A histidine sits midway along a helix of the Terrabacteria-group homolog of the transcriptional repressor SmtB, with small polar residues to one side of it and arginines to the other. That helix and the neighbouring strands form the site for a 93-residue minibinder.

Target sequence: MGDTKESLIKLAELFKILGDPTRLTIVELLLDNEMCVNHIAETMGMGQSAISHQLRVLRQARLVTYRKEGKTVYYSLDDDHVEGLVRMGMEHVAHQ

Starting binder: SGELAALVAEANELLEQILEYYEKQGLDKTELEFATAQFNYAARTGDKELLNKSIDALDSILAAFDKVVKDDKEMISILNDLNYVFFEIEKAQ

Here is the predicted structure of the unmutated complex.
């Protein structure tokens, strides 16, 4: 019971983080590729600082990860579970 | 650790450039200075919770940085570098 309650609190926080259209759009863009901040910002028509802030929130929630190549940082979904969660959610809302 | 100390030093170099930009543009740097001081105090005392809290504060202050710098590519690059260094600091602890 205690372990289950703790897991539910963490899961609720995860959904709270994902309950933002901007963050969901970023995660959707990353479903099949990694992207740098500049590319995400251009695609969404937003400033790079605003996108960087959202990526930080997503990274702290362990929804995205990053790697540096030269001077460029690339972002991707943290693991297959995050991808599965988002795809399943998108499929669910598409059939309603 | 030595890795953490090096990352903190790098973060401070980037923050100094951002603070200089604020001063040059006549912008109110009070919140940025306070959060930077908090960051350095936390790093010096080894207070992990305060360190992460101060990084979050700095991130929030700088989230509107695009409005401040507009199309200044060099300042945007400095912000991107700072965000990377903050990620590495969080990972190192």
């Amino acid at each position: 019971m205690g372990d289950t309650k703790e897991s539910l609190i963490k899961l609720a926080e995860l959904f709270k983080i994902l309950g933002d259209p901007t963050r969901l759009t970023i995660v959707e863009l990353l479903l099949d590729n990694e992207m740098c901040v500049n590319h995400i910002a251009e695609t969404m028509g937003m400033g790079q600082s605003a996108i960087s802030h959202q990526l930080r929130v997503l990274r702290q929630a362990r929804l995205v990860t990053y790697r540096k190549e030269g001077k460029t940082v690339y972002y991707s979904l943290d693991d297959d579970h995050v991808e599965g969660l988002v795809r399943m959610g998108m499929e669910h809302v598409a059939h309603q | 650790s030595g890795e953490l100390a090096a990352l903190v030093a790098e973060a401070n170099e980037l923050l100094e450039q951002i603070l200089e930009y604020y001063e040059k543009q006549g912008l109110d740097k009070t919140e940025l200075e306070f959060a930077t001081a908090q960051f350095n105090y936390a790093a010096r005392t080894g207070d992990k919770e305060l360190l992460n809290k101060s990084i979050d504060a700095l991130d929030s202050i700088l989230a509107a940085f695009d409005k401040v710098v507009k199309d200044d590519k060099e300042m945007i690059s400095i912000l991107n570098d700072l965000n990377y260094v903050f990620f590495e600091i969080e990972k190192a602890q």

All structures and binding effects here are computed by a model, not measured.

The binder meets the site with its third and fourth helices. On helix 3, its Asp66 faces the start of the target helix at Gln48, Ser49 and Ala50, while its Asp59 and Ala63 lie against target His53. On helix 4, its Tyr84 and Phe87 rest on the target's strands, and its Glu90 pairs with target Arg56 and Arg59. Each candidate is built from the reference, the best design so far, and its replacements carry forward only if it ranks higher.

When A63N is introduced, the predicted complex with the target is weaker. Binder Ala63 rests its methyl group against target His53, and with asparagine there the binder cannot be placed reliably. A larger, polar side chain may be hard to fit so close to the target helix.

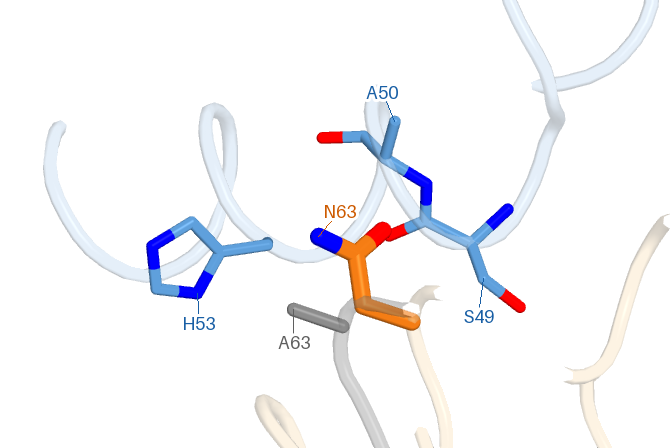
A63N is shown with target Ser49, Ala50 and His53, with the old side chain in gray, the new one in orange and target residues in blue. Here and below, any dashes link polar atoms that lie close in one sampled model; the text goes by what most predictions agree on, which may be fewer bonds.

With I55K, Y84A and F86M, the binder is predicted to grip the target worse. In the reference, binder Ile55 lies against target Arg56, which binder Phe86 only grazes, and binder Tyr84 covers target Tyr66, Lys68 and Val73. The candidate has no dependable bound structure. Putting a lysine beside an arginine and removing an aromatic ring could both be costly, but their effects cannot be separated.

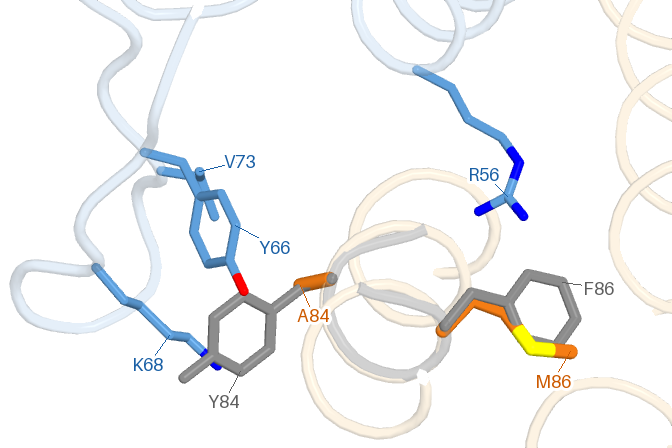
Y84A and F86M are shown with target Arg56, Tyr66, Lys68 and Val73, with the candidate laid onto the earlier design's pose.

With A63G, L79Y and N83I, the modelled binder may well bind much as before. Binder Gly63 gives up alanine's contact with target His53 and makes a backbone hydrogen bond to target Ser49. On helix 4, binder Tyr79 keeps leucine's contact with that serine and also reaches target Ser52, which binder position 83 still only brushes. Other contacts come and go, including the loss of binder Ile55 against target Arg56, so gains and losses may cancel.

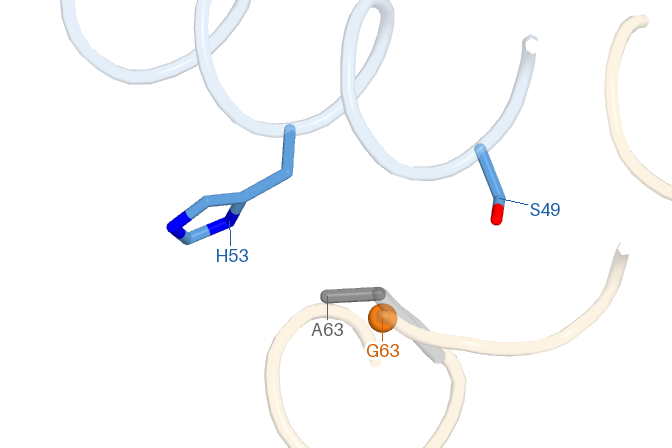
A63G is shown with target Ser49 and His53.

With N83H, the binder is expected to hold the target about as firmly. Binder Asn83 hardly reaches target Ser52, whereas histidine lies against both Ser49 and Ser52 of the target and hydrogen bonds to the former. The binder's nearby rings shift, with Tyr84 and Phe87 trading some target partners for others. A new hydrogen bond need not bring a net gain, and the starting design remains the reference.

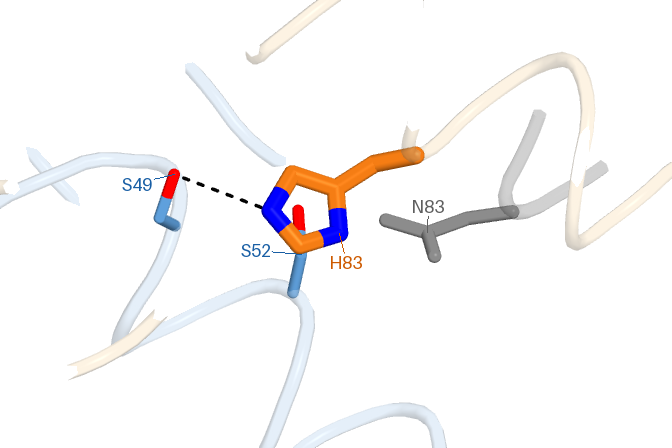
N83H is shown with target Ser49 and Ser52.

With D66H in place, the binder underperforms the reference in the prediction. Binder Asp66 hydrogen bonds to the backbone of target Gln48, Ser49 and Ala50, and to the serine's side chain. The first turn of a helix exposes backbone NH groups and carries a partial positive charge, so a carboxylate makes a natural cap. Histidine probably cannot fill that role, and the candidate's position on the target is uncertain.

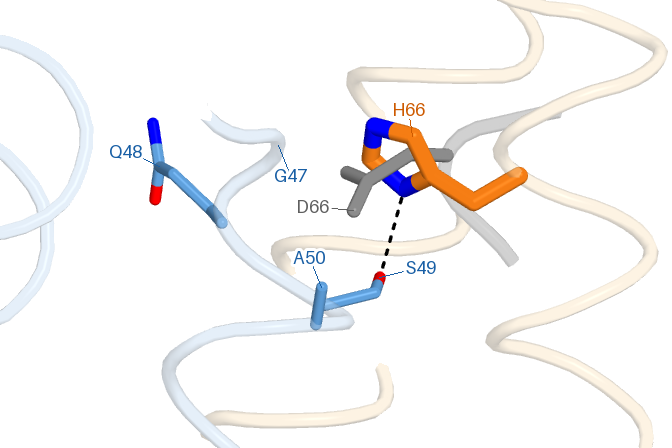
D66H is shown with target Gly47, Gln48, Ser49 and Ala50.

When D81L is introduced, the computed complex is about as tight as before. Binder Asp81, on helix 4, skims target Lys71, and leucine only skims target Lys68 and Lys71. Although binder Asn80 gains a hydrogen bond to target Ser52, position 81 seems too peripheral for the lost charge to matter.

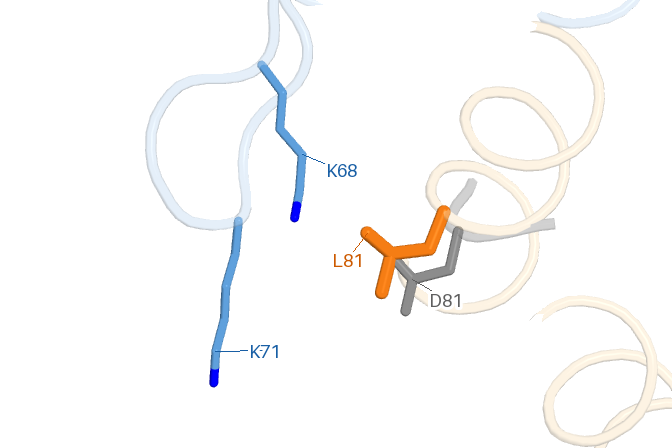
D81L is shown with target Lys68 and Lys71.

With E90D, the binder is predicted to grip the target better. Aspartate is one methylene shorter than glutamate, yet it keeps the salt bridges to target Arg56 and Arg59. Elsewhere, binder Ala63 settles against target Ala50, and binder Asn83 now hydrogen bonds to target Ser49 and lies against target Ser52, while hydrogen bonds to target His53 and Gln60 are lost. The shorter acid may let the binder seat itself more favorably. This candidate becomes the reference.

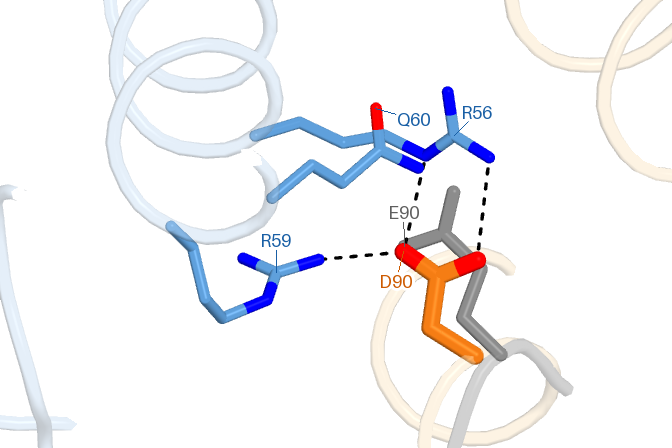
E90D is shown with target Arg56, Arg59 and Gln60, with the old binder laid onto the new pose.

With N83Y, the modelled binder may well bind far less avidly. The replacement removes the amide that binder Asn83 now presents to target Ser49 and Ser52, and no convincing complex emerges. Histidine is tolerated here in the starting design, so a ring alone is unlikely to be the problem. Tyrosine may be too long, or the new seating may leave less room.

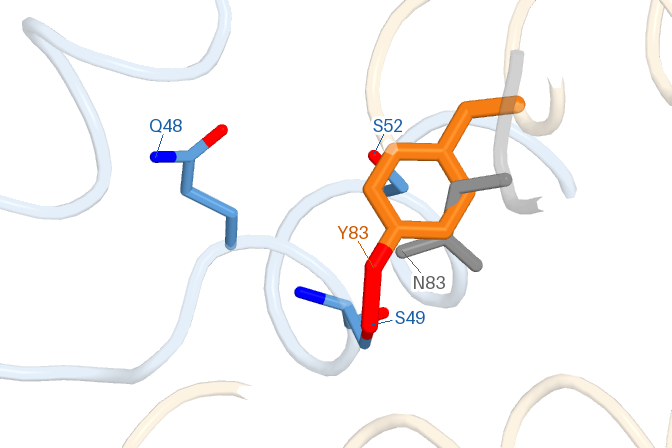
N83Y is shown with target Gln48, Ser49 and Ser52.

With D66V, N83S and F87Q, the binder is expected to hold the target far less firmly. On the binder, valine cannot cap a helix as Asp66 does, serine has less reach than Asn83, and glutamine lacks the ring that Phe87 lays across target Arg59, Tyr66, Lys68 and Val73. The candidate cannot be placed with confidence, and any of these changes could contribute.

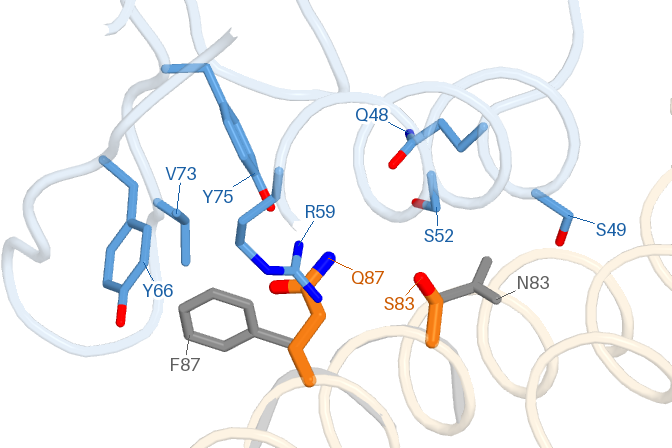
F87Q and N83S are shown with target Gln48, Ser49, Ser52, Arg59, Tyr66, Val73 and Tyr75, with the candidate laid onto the earlier design's pose.

With D59A, A63R and Y84W in place, the binder is predicted to fall far below the reference. Alanine cannot keep binder Asp59's salt bridge to target Arg56, arginine brings bulk and charge where binder Ala63 meets target Ala50, and tryptophan enlarges the ring beside target Lys68, Lys71 and Val73. No trustworthy arrangement results, and the loss cannot be pinned on one replacement.

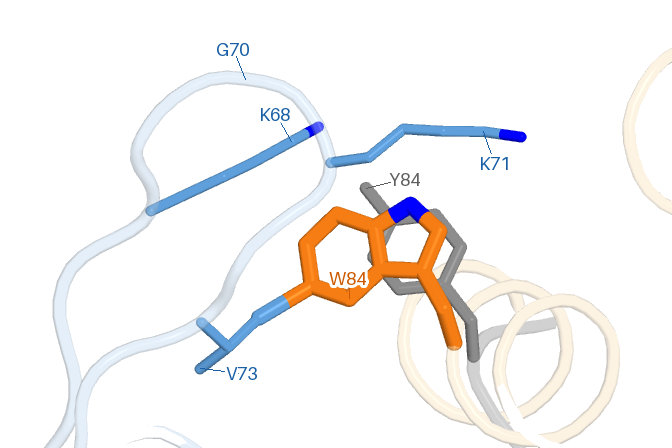
Y84W is shown with target Lys68, Gly70, Lys71 and Val73.

When Y84F is introduced, the predicted complex is far weaker. Binder Tyr84 lies against target Lys71 and Val73 and hydrogen bonds to target Lys68. Phenylalanine lacks only the hydroxyl, yet the binder no longer has a well-defined place on the target. This suggests that a polar tip matters on a ring lying among lysines, whether or not that particular bond is the reason.

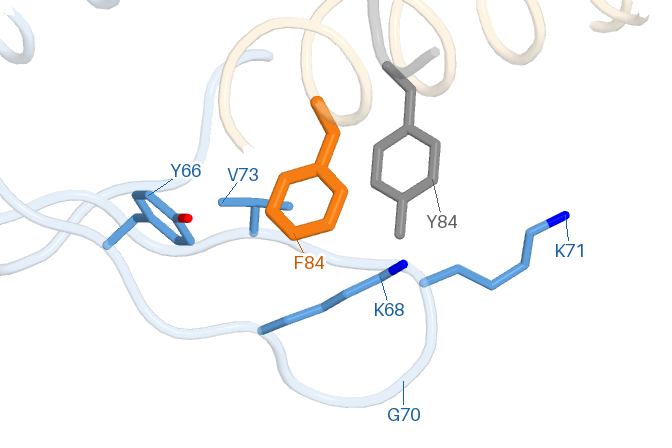
Y84F is shown with target Tyr66, Lys68, Gly70, Lys71 and Val73.

With A63F, the binder's computed grip on the target is far worse. Binder Ala63 faces target Ala50, and two alanines in contact imply closely spaced helices. The candidate gives no reliable structure to inspect, but a phenyl ring would probably wedge the helices apart. A size limit also fits the earlier loss with asparagine and the tolerance of glycine alongside other replacements.

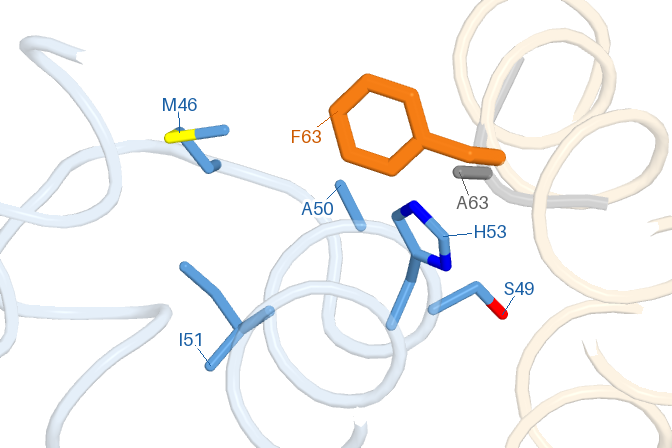
A63F is shown with target Met46, Ser49, Ala50, Ile51 and His53, with the candidate laid onto the earlier design's pose.

With I55W, the modelled binder may well bind more avidly. Both side chains reach from binder helix 3 to target Arg56, but tryptophan offers a broad aromatic face, which often suits arginine. Binder Asp59 and Asn80 regain hydrogen bonds to target His53 and Gln48 respectively, while binder Asp90 trades its salt bridge with target Arg56 for simple contact. The gain could come from the ring or from these adjustments, and the replacement joins the reference.

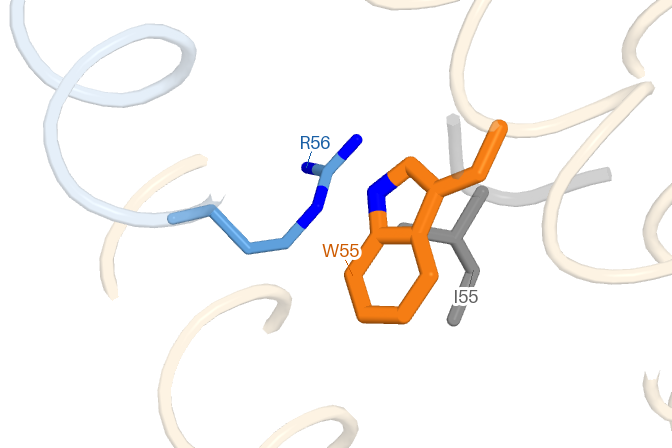
I55W is shown with target Arg56.

With S60L, the binder is expected to hold the target about as firmly. Neither serine nor leucine at this helix 3 position keeps a consistent contact with the target, so the added hydrophobic surface apparently goes unused. The reference keeps its serine.

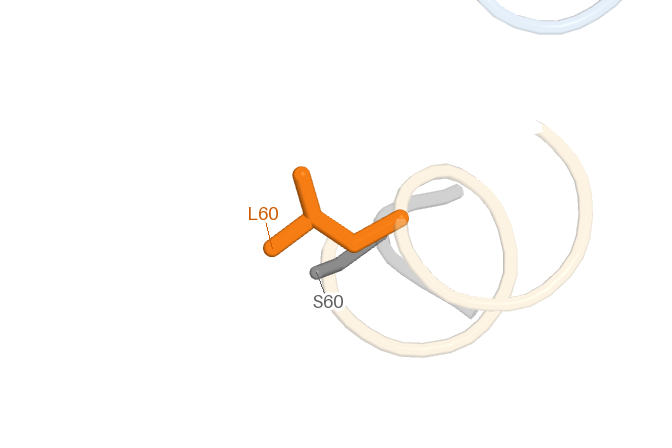
S60L is shown, with no target residue close enough to be drawn.

With K91E in place, the binder outperforms the reference in the prediction. Binder Lys91, near the end of helix 4, puts a positive charge close to target Lys68. Glutamate forms a salt bridge with that lysine, and also lies against target Tyr66 and hydrogen bonds to it. Turning repulsion into attraction seems to outweigh the losses, which include the bonds from binder Tyr84 and Glu88 to the same lysine. K91E is carried forward.

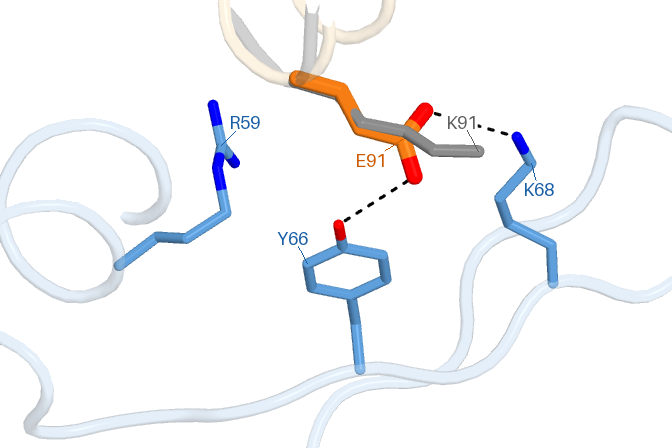
K91E is shown with target Arg59, Tyr66 and Lys68.

When S60L is introduced into this new reference, the computed complex is essentially no different in strength. Binder position 60 again finds no lasting partner on the target with either side chain, and the replacement is not kept.

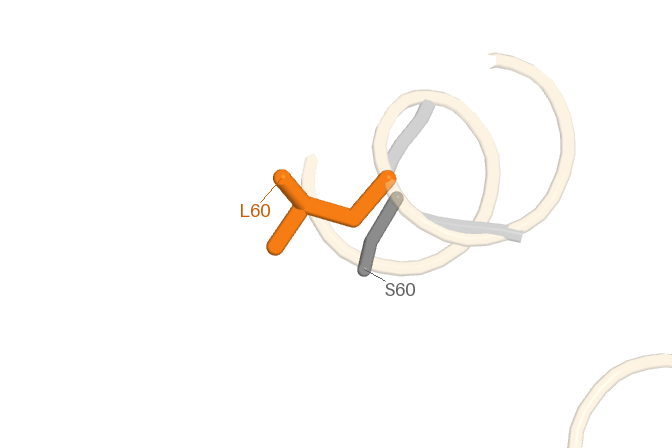
S60L is shown on the binder, with no target residue near enough to appear.

With D66H, the current binder is predicted to grip the target far worse. This time the modelled complex shows what goes missing. Binder His66 still touches target Gly47, but it loses aspartate's hydrogen bonds to the backbone of target Ser49 and Ala50 and to the serine's hydroxyl. That supports the idea that capping the helix is what counts here.

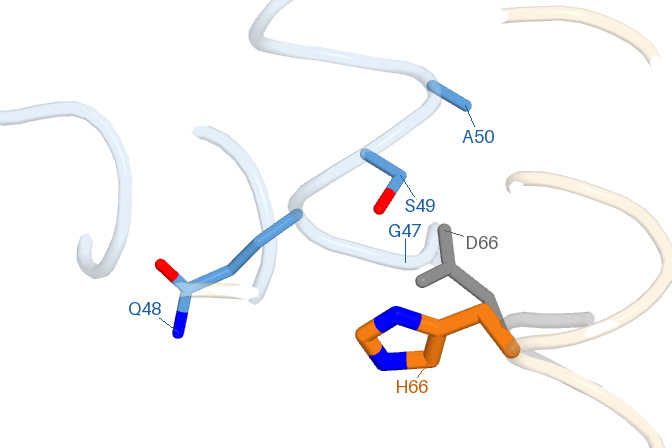
D66H is shown beside target Gly47, Gln48, Ser49 and Ala50.

With W55I, D59G and S60L, the modelled binder may well bind more avidly. The restored binder Ile55 still lies against target Arg56. Binder Gly59 gives up aspartate's bonds to target His53 and Arg56 and scarcely meets the histidine, which binder Leu60 now covers. Target Arg56 instead gains a hydrogen bond from the backbone of binder Asn52 and recovers its salt bridge with binder Asp90. Since S60L alone makes no difference, removing the neighbouring side chain may give leucine access to the histidine, although no single replacement can be credited. All three enter the reference.

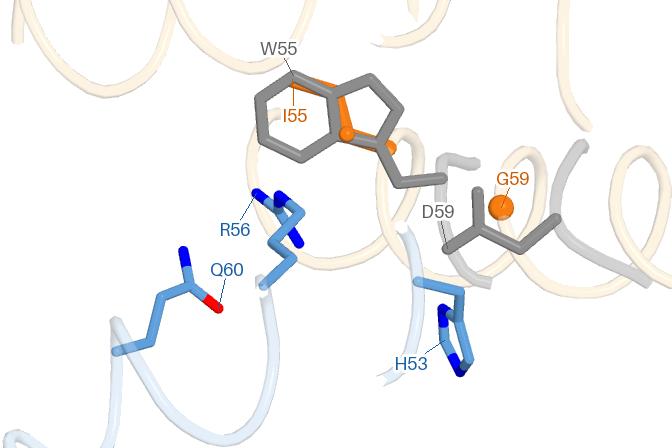
D59G and W55I are shown with target His53, Arg56 and Gln60.

With D66Y, the binder is expected to hold the target far less firmly. The new tyrosine lies against target Gly47, Gln48 and Ser49, but it makes none of binder Asp66's hydrogen bonds to the backbone of the latter two. Covering the end of the helix appears to be a poor substitute for satisfying its NH groups, and the aspartate stays.

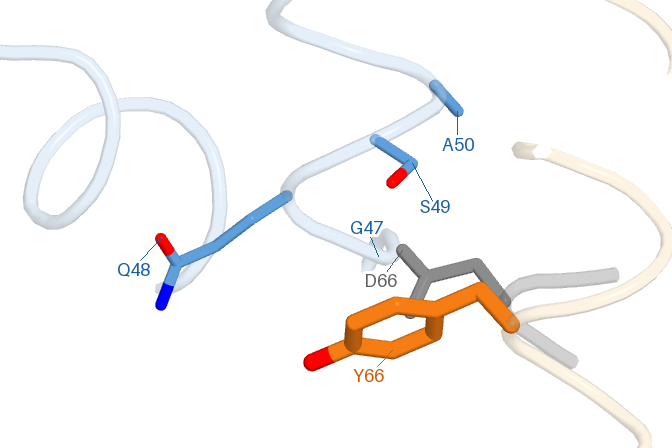
D66Y is shown with target Gly47, Gln48, Ser49 and Ala50.

The best design of the series carries D59G, S60L, E90D and K91E. It ranks far above the starting binder, and its interface is predicted with confidence.

Final binder: SGELAALVAEANELLEQILEYYEKQGLDKTELEFATAQFNYAARTGDKELLNKSIDALGLILAAFDKVVKDDKEMISILNDLNYVFFEIDEAQ

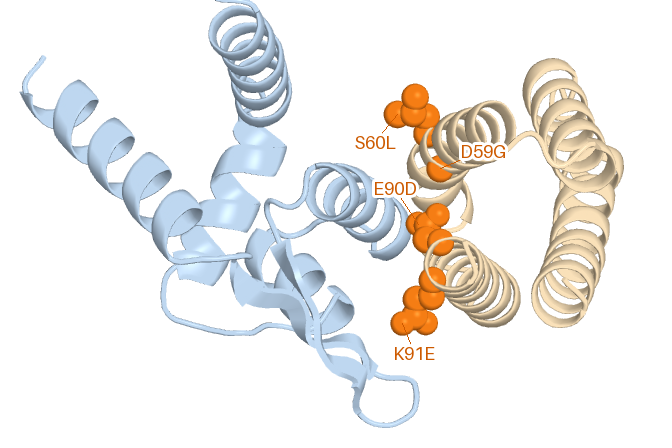
The whole final complex is shown with the target in pale blue, the binder in pale orange and the side chains that differ from the start as orange spheres.

The predictions favor a binder whose helix 3 caps the target helix and stays close along it. That means aspartate at binder position 66, bonding to the backbone around target Ser49, and a small residue at binder position 63, opposite target Ala50. Leucine at binder position 60 covers target His53, but is favored only in the combination with binder Gly59 and Ile55. At binder position 55, both isoleucine and tryptophan lie against target Arg56, and each appears in an improved design.

On helix 4, the predictions favor a modestly sized residue such as binder Asn83 beside target Ser49 and Ser52, and binder Tyr84, hydroxyl included, against target Lys71 and Val73. Binder Phe87 spans the target's strands, though it is never tested alone. Acids suit the basic end of the site, with the short binder Asp90 pairing with target Arg56 and Arg59, and binder Glu91 with target Lys68. The binder changes to avoid are a ring in place of Asp66, added bulk at position 63, tyrosine at 83, loss of the hydroxyl at 84 and a positive charge at 91.